# Side-chain swaps in a minibinder against a Paenibacillus 8-oxo-dGTP diphosphatase

The surface that the binder covers on this Paenibacillus 8-oxo-dGTP diphosphatase consists mostly of loops, with a few strand and helix residues, and mixes charged and nonpolar side chains. The binder is a helical miniprotein of 82 residues. All structures and binding outcomes described here are computed, and none is an experimental measurement.

Target sequence: MIRARMIATALLFHDNDLLMMKRSLTRTLSPGLWAAVGGHLEAEEINDPETAVLREIHEETGLLPEEITGLRLQYILIRLNQKEVRQQFIYTARSARRDVSLTEEGELHWIPREKVLDREIPFIFHRLLEHYFAHGPSRHVWVGTAGYDSEGIPTVHWTELADPQQV

Starting binder sequence: MSRGRGGDLTREDIERLVRMVLRVVAEFLRGIPVEDVTFDDVIDYLPASIFEDEKFLDLLRDEEARRRFMEEFRRQLRELRR

Modelled complex:
């Protein structure tokens, strides 16, 4: 039996800067990895990842939904491991302000777009950001299937998920 | 040629790779019992730069080396969590 794990993530921009979190490591650790804000869907959110991403944005940054504009699903990233399918819904959005609250999960930083890929980012998410910066916003959702090549190196294959009723 | 053989990874190589990886991923593994952590759980959080480390690539190519890595990884993770 394969379980499902669902995650919502925000690529949240203010002007030319992407909001990223450098995770705090608590015992022996440096450096932290950079990630975007987000988290797991709650049970009542299973059919509504947009509600989940707005909740996670608020919990992690203090930003309210009315302070978020242009919220749009841009990516679905799918990964299978031995026990579960992980589905990550990635939204792009804009914040009305830069002043964000800190959480105990890490430090929030506004990173200039051109410097984002210089950060230590998990490999699969790094691939997603490369794709986004190369192709820009799309009217269609991109589906990424994460896997491994013949040498065991993580890779992502991208497919545009087009709605045939839209041109 | 001995390049790319996982049997060439020393115990010190494995311990170094584990320390390097654990420093990066331990926070993302909170809430997973040590015994349940898999290599797949670890690799999801690794930065792109680690896939340029030649010893780490040797690890990826050798199932026995990955098994040795995970045994040591769990050992150090237990120690970290005390």
């Amino acid at each position: 039996m394969i379980r499902a794990r669902m995650i919502a993530t925000a690529l949240l921009f203010h002007d030319n800067d992407l909001l990223m979190m450098k995770r705090s490591l608590t015992r022996t650790l440096s450096p932290g990895l950079w990630a975007a804000v987000g988290g797991h869907l709650e049970a009542e959110e299973i059919n509504d990842p947009e509600t989940a991403v707005l909740r996670e944005i608020h919990e992690e940054t203090g930003l309210l939904p009315e302070e978020i504009t242009g919220l749009r699903l841009q990516y679905i990233l799918i990964r299978l491991n031995q026990k579960e399918v992980r589905q990550q819904f990635i939204y792009t959005a804009r914040s009305a302000r830069r002043d964000v609250s800190l959480t105990e999960e890490g430090e929030l930083h506004w990173i200039p777009r051109e410097k984002v890929l210089d950060r230590e980012i998990p490999f699969i998410f790094h691939r997603l950001l490369e794709h986004y910066f190369a192709h820009g916003p799309s009217r269609h959702v991109w589906v990424g299937t994460a896997g491994y090549d013949s040498e065991g190196i993580p890779t992502v294959h991208w497919t545009e998920l087009a709605d045939p009723q839209q041109v | 040629m001995s390049r790319g053989r996982g049997g060439d990874l020393t115990r010190e190589d494995i311990e170094r790779l584990v320390r390097m990886v654990l420093r990066v991923v331990a926070e993302f593994l909170r809430g997973i019992p040590v015994e349940d952590v898999t290599f797949d759980d670890v690799i999801d959080y690794l930065p792109a730069s680690i896939f340029e480390d030649e010893k780490f690539l040797d690890l990826l190519r050798d199932e026995e080396a990955r098994r040795r890595f995970m045994e040591e990884f769990r050992r150090q993770l237990r120690e970290l969590r005390r």

Each trial makes one swap in the working design, the best variant so far, and is judged against it. The starting binder has no reliably modelled position on the target.

## Trial 1: L80R

The predicted grip of the L80R variant on the target neither tightens nor loosens. The swap puts a positive charge in place of a nonpolar side chain in binder helix 5. Neither version docks convincingly, so there are no contacts to compare, and L80 stays.

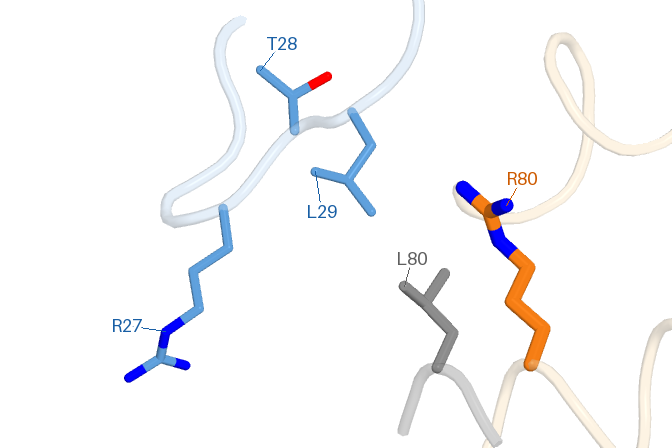
L80R, with the old side chain in gray, the new one in orange and target R27, T28 and L29 in blue. In every panel, a dashed line is a polar contact in that particular model; some don't hold up in repeat predictions, and the text doesn't count them.

## Trial 2: L46M

Upon L46M, the complex is predicted to form about as readily as before. Methionine keeps this binder loop position nonpolar while adding flexibility. The binder's placement remains uncertain, and the swap is dropped.

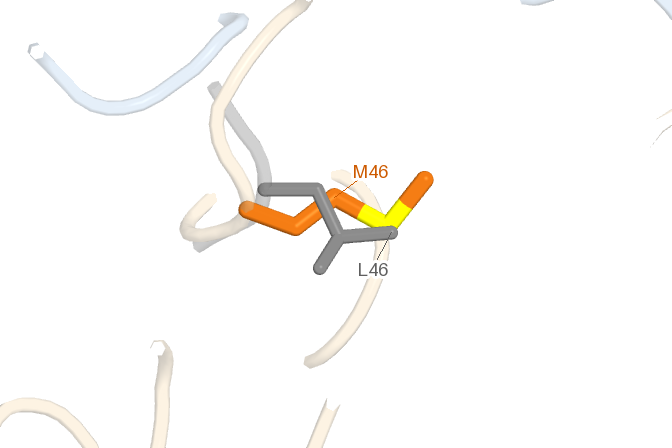
L46M, with no target residue near enough to be drawn.

## Trial 3: F28E

F28E, in binder helix 1, favors predicted binding. The previously unplaced binder now adopts a well-defined pose, in which E28 forms a salt bridge with target R23 and rests against target L33. Phenylalanine cannot supply that charge pair, which plausibly helps fix the orientation. The F28E variant becomes the working design.

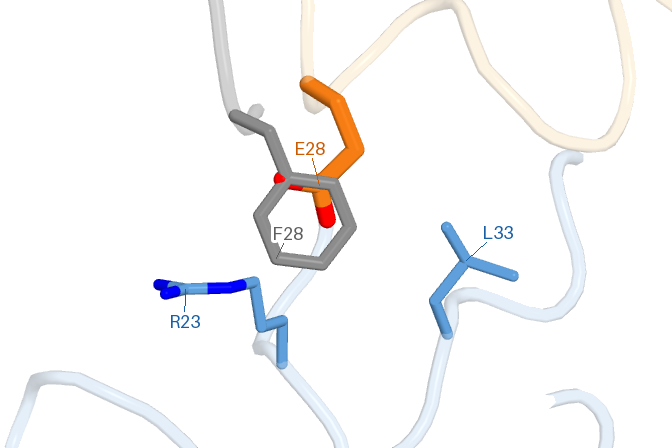
F28E with target R23 and L33.

## Trial 4: D44M

The modelled grip of the D44M variant loosens. In binder helix 2, D44 makes a salt bridge with target R79 and a hydrogen bond to target N81. With methionine, the binder has no dependable pose, probably because a nonpolar side chain cannot replace the carboxylate at this polar patch. D44 is retained.

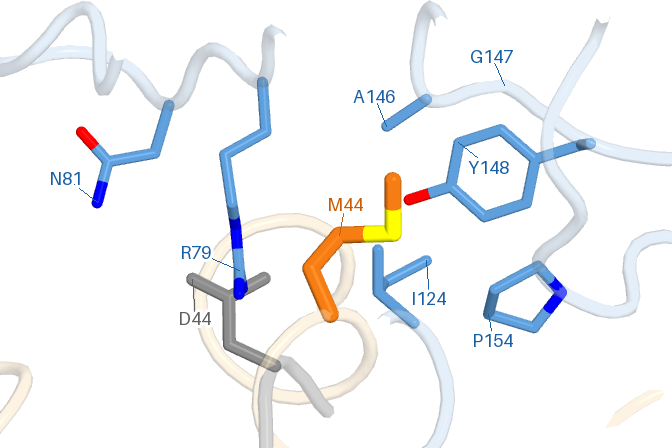
D44M with nearby target residues, including R79, N81 and Y148.

## Trial 5: R61E

Upon R61E, the complex is expected to form far less readily. R61, in binder helix 4, pairs with target E151, and the glutamate variant can no longer be placed reliably. The charge reversal likely turns an attraction into a repulsion. The swap is rejected.

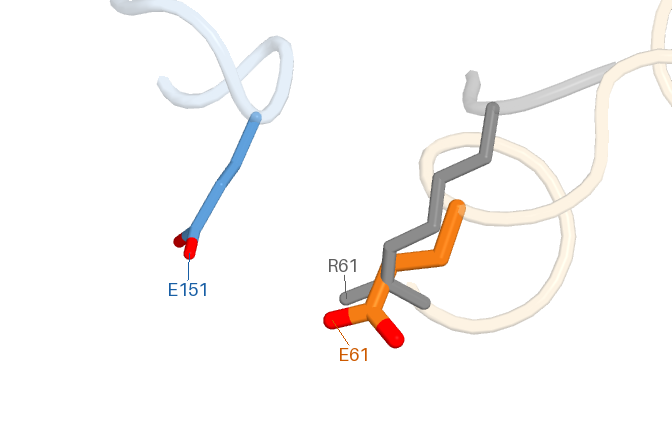
R61E with target E151.

## Trial 6: Y45F

Y45F, in binder helix 2, has a neutral influence on predicted binding. Either ring only grazes target L33 and P122, suggesting that the hydroxyl contributes little. Elsewhere, gains and losses appear to balance: binder D44, for example, gains a salt bridge with target R86 but loses its hydrogen bond to target N81. Y45 stays.

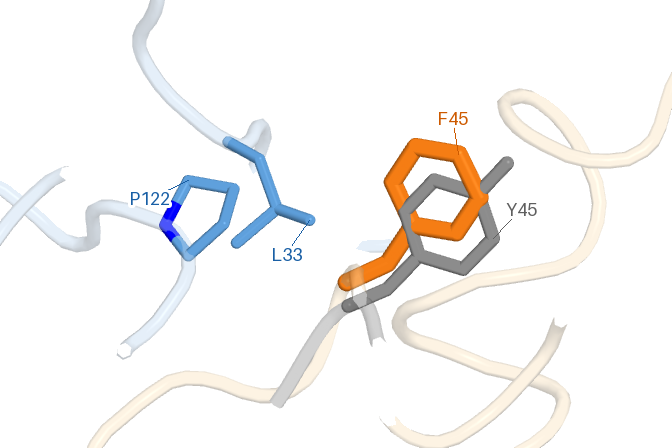
Y45F with target L33 and P122.

## Trial 7: S49K

The computed grip of the S49K variant is essentially unchanged. S49, in binder helix 3, makes marginal contact with target E120. Lysine offers a complementary charge but finds no lasting partner, and binder D40 loses its hydrogen bond to target Q82. The swap is not carried forward.

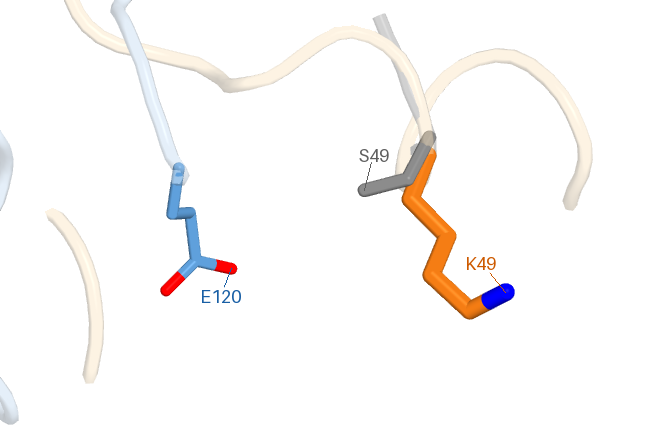
S49K with target E120.

## Trial 8: D36L

Upon D36L, the modelled complex forms less readily. D36 lies in a binder loop and only brushes target K83, yet leucine leaves the docking uncertain. So light a contact does not explain the result, although the acid may support the loop's shape or attract the lysine from a distance. D36 is kept.

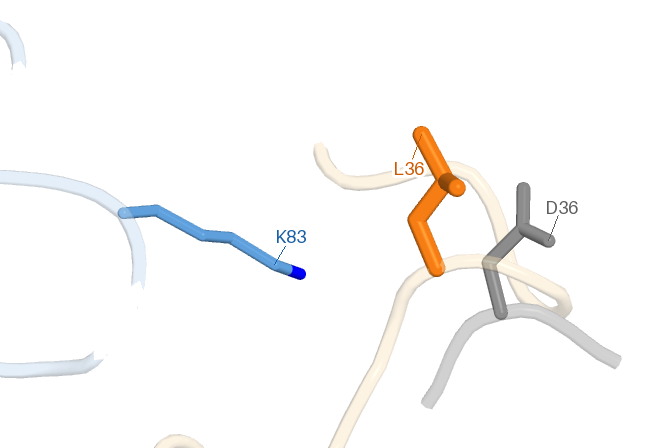
D36L with target K83.

## Trial 9: E35P

E35P, in the same binder loop, neither favors nor disfavors predicted binding. Neither residue holds a contact with the target, and the loop seems to tolerate proline's rigidity. Binder Y45 settles against target L33, while the hydrogen bond from binder D40 to target Q82 disappears. The working design is unchanged.

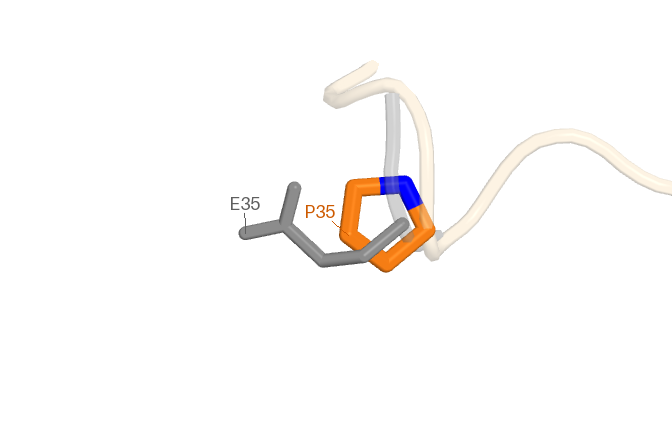
E35P, with no target residue close enough to show.

## Trial 10: L57F

The predicted grip of the L57F variant loosens. At this position in binder helix 4, both side chains lie against target I153. Elsewhere, binder D40 loses its hydrogen bond to target Q82, but other contacts appear, including a salt bridge from binder D44 to target R86. These changes offer no clear cause, though the larger ring may fit less well. L57 stays.

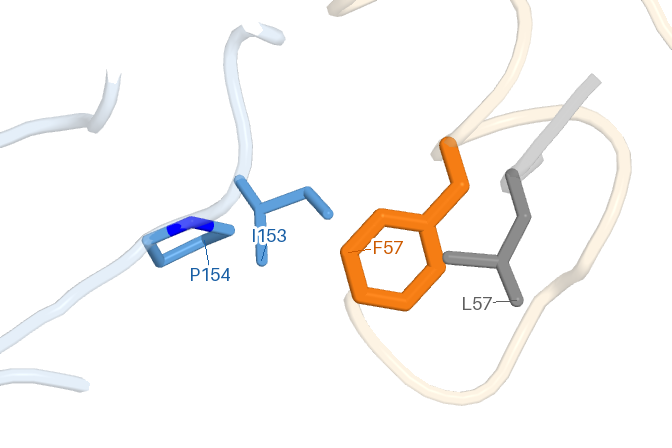
L57F with target I153 and P154.

## Trial 11: F51R

Upon F51R, the complex is predicted to form much less readily. F51, in binder helix 3, nestles against target F123 and P154, whereas the arginine variant has no settled pose. The likely cost is the loss of aromatic packing, together with a charge introduced at a hydrophobic patch. The swap is discarded.

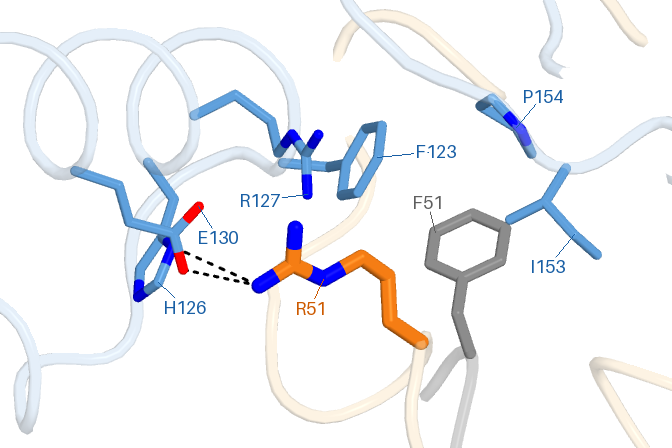
F51R with surrounding target residues, including F123, H126, I153 and P154.

## Trial 12: A26G

A26G, in binder helix 1, is neutral for computed binding. Neither residue engages the target consistently, so removing the methyl group costs no direct contact. Binder D40 and D44 trade hydrogen bonds to target Q82 and N81 for packing against target N81 and a salt bridge with target R86. A26 remains.

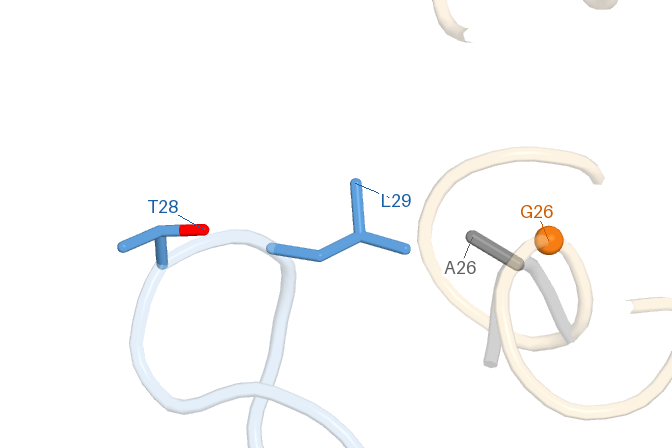
A26G with target T28 and L29.

## Trial 13: R61N

The grip of the R61N variant is expected to loosen. Asparagine is short and uncharged, so it cannot reproduce the salt bridge to target E151, and the pose becomes uncertain. Together with the larger setback from R61E, this suggests that losing the positive charge is costly and reversing it more so. R61 is retained.

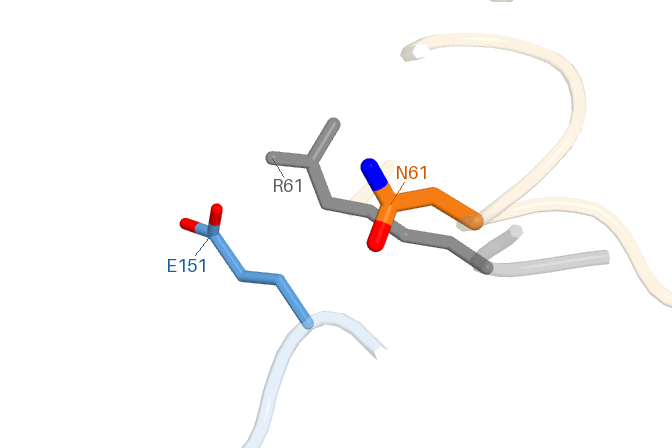
R61N with target E151.

## Trial 14: S49R

Upon S49R, the modelled complex forms more readily. Where serine hardly reaches target E120, arginine lies against it and forms a salt bridge. Binder E27 and E28 also gain packing against target S24 and R23, respectively, and binder D44 adds a salt bridge with target R86.

Because lysine brings no benefit here, charge alone seems insufficient. Arginine's longer reach and broad guanidinium group probably suit the geometry better. The working design becomes F28E+S49R.

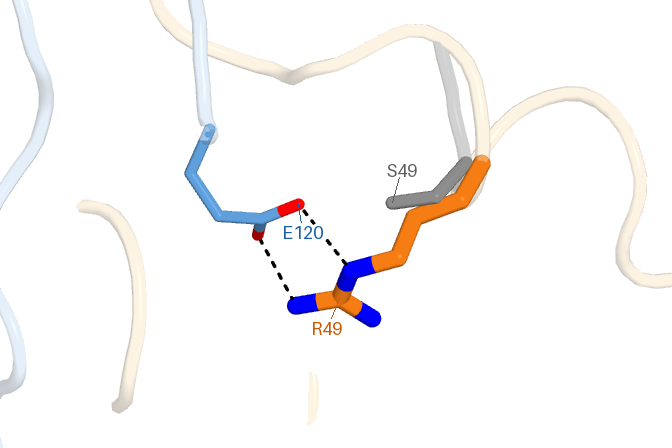
S49R with target E120.

## Trial 15: L46T

L46T, in the loop before binder helix 3, strongly favors predicted binding. Both residues make the same backbone-to-backbone hydrogen bond with target F123, so the direct contact does not explain the gain. Elsewhere, binder D40 acquires a salt bridge with target R79 and hydrogen bonds to target Y148 and the target Q82 backbone. Binder E27, F51 and L80 lose contacts with target S24, I153 and R27, respectively.

Small, polar threonine may shape the loop in a way that seats neighboring helix 2 better. Methionine gives no such gain, although its trial uses a binder without a defined pose. L46T joins the working design.

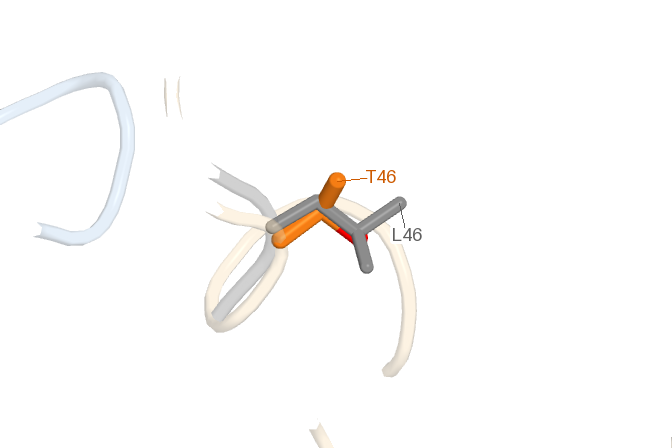
L46T, with no target residue within drawing distance.

## Trial 16: I43M

The computed grip of the I43M variant loosens. I43, in binder helix 2, fits against target F123, Y148 and P154, while methionine only skims Y148. Binder D40 also loses its salt bridge with target R79 and its packing against target N81. New contacts from binder R23 to target P31 and binder D41 to target N81 apparently fail to compensate. Branched isoleucine seems to fill this site better than a flexible chain, and it stays.

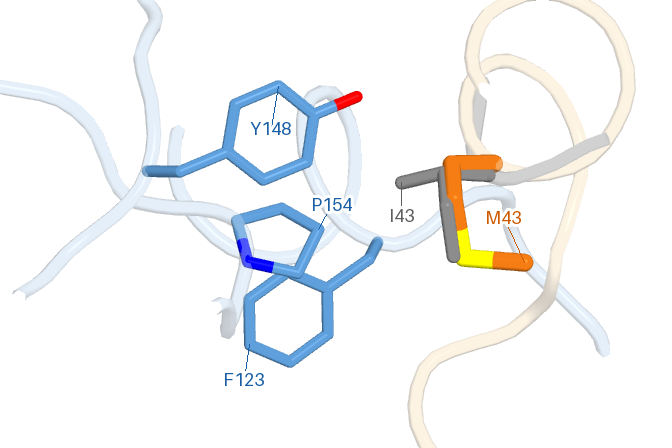
I43M with target F123, Y148 and P154.

## Trial 17: D44N

Upon D44N, the complex is predicted to form far less readily. Binder D44 makes salt bridges with target R79 and R86 and a hydrogen bond to target N81, whereas asparagine has only glancing contact with the arginines and target P122. Binder D40 also loses contacts with target R79 and N81, and binder D36 its backbone hydrogen bond to target K83. Since asparagine is similar in size and methionine also does worse, the negative charge is probably what matters. D44 is kept.

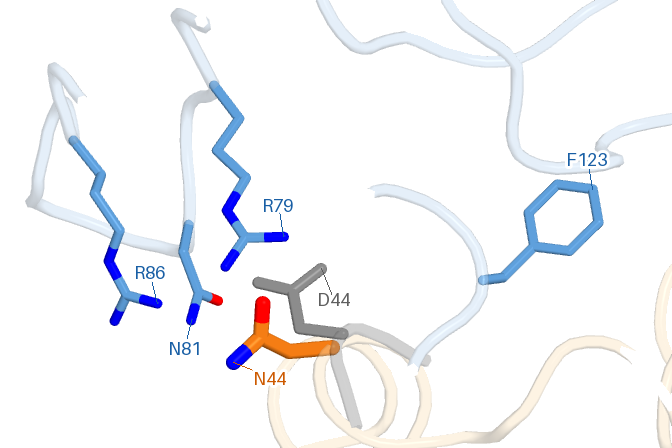
D44N with target R79, N81, R86 and F123.

## Final design: F28E+L46T+S49R

The best design in the series carries F28E+L46T+S49R. Its predicted binding is far better than that of the starting binder, and its interface is modelled with confidence.

Final binder sequence: MSRGRGGDLTREDIERLVRMVLRVVAEELRGIPVEDVTFDDVIDYTPARIFEDEKFLDLLRDEEARRRFMEEFRRQLRELRR

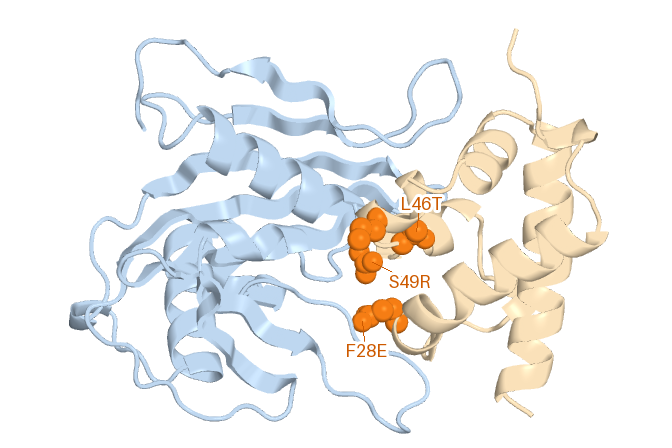
The whole final complex, with the target in pale blue, the binder in pale orange and the side chains changed by F28E+L46T+S49R as orange spheres.

## What this target wants from a binder

The predictions favor a well-fitted hydrophobic patch accompanied by matched charges. Binder I43 and F51 cover target F123 and P154 with a branched aliphatic side chain and an aromatic ring. Nearby, binder T46 and A48 make backbone hydrogen bonds with target F123 and I121, and threonine is strongly preferred to leucine at position 46.

Acidic side chains are favored opposite the target's arginines: binder E28 at target R23, binder D40 at target R79, and binder D44 at target R79 and R86. Arginines are favored opposite its glutamates, with binder R49 at target E120 and binder R61 at target E151. Lysine does not stand in for arginine at position 49.

The predictions argue against removing the charge of binder D44 or R61, or putting arginine in place of F51. They also disfavor D36L and the seemingly conservative I43M and L57F. Binder positions 26, 35 and 45, which have little or no target contact, tolerate the swaps tried but offer no predicted gain.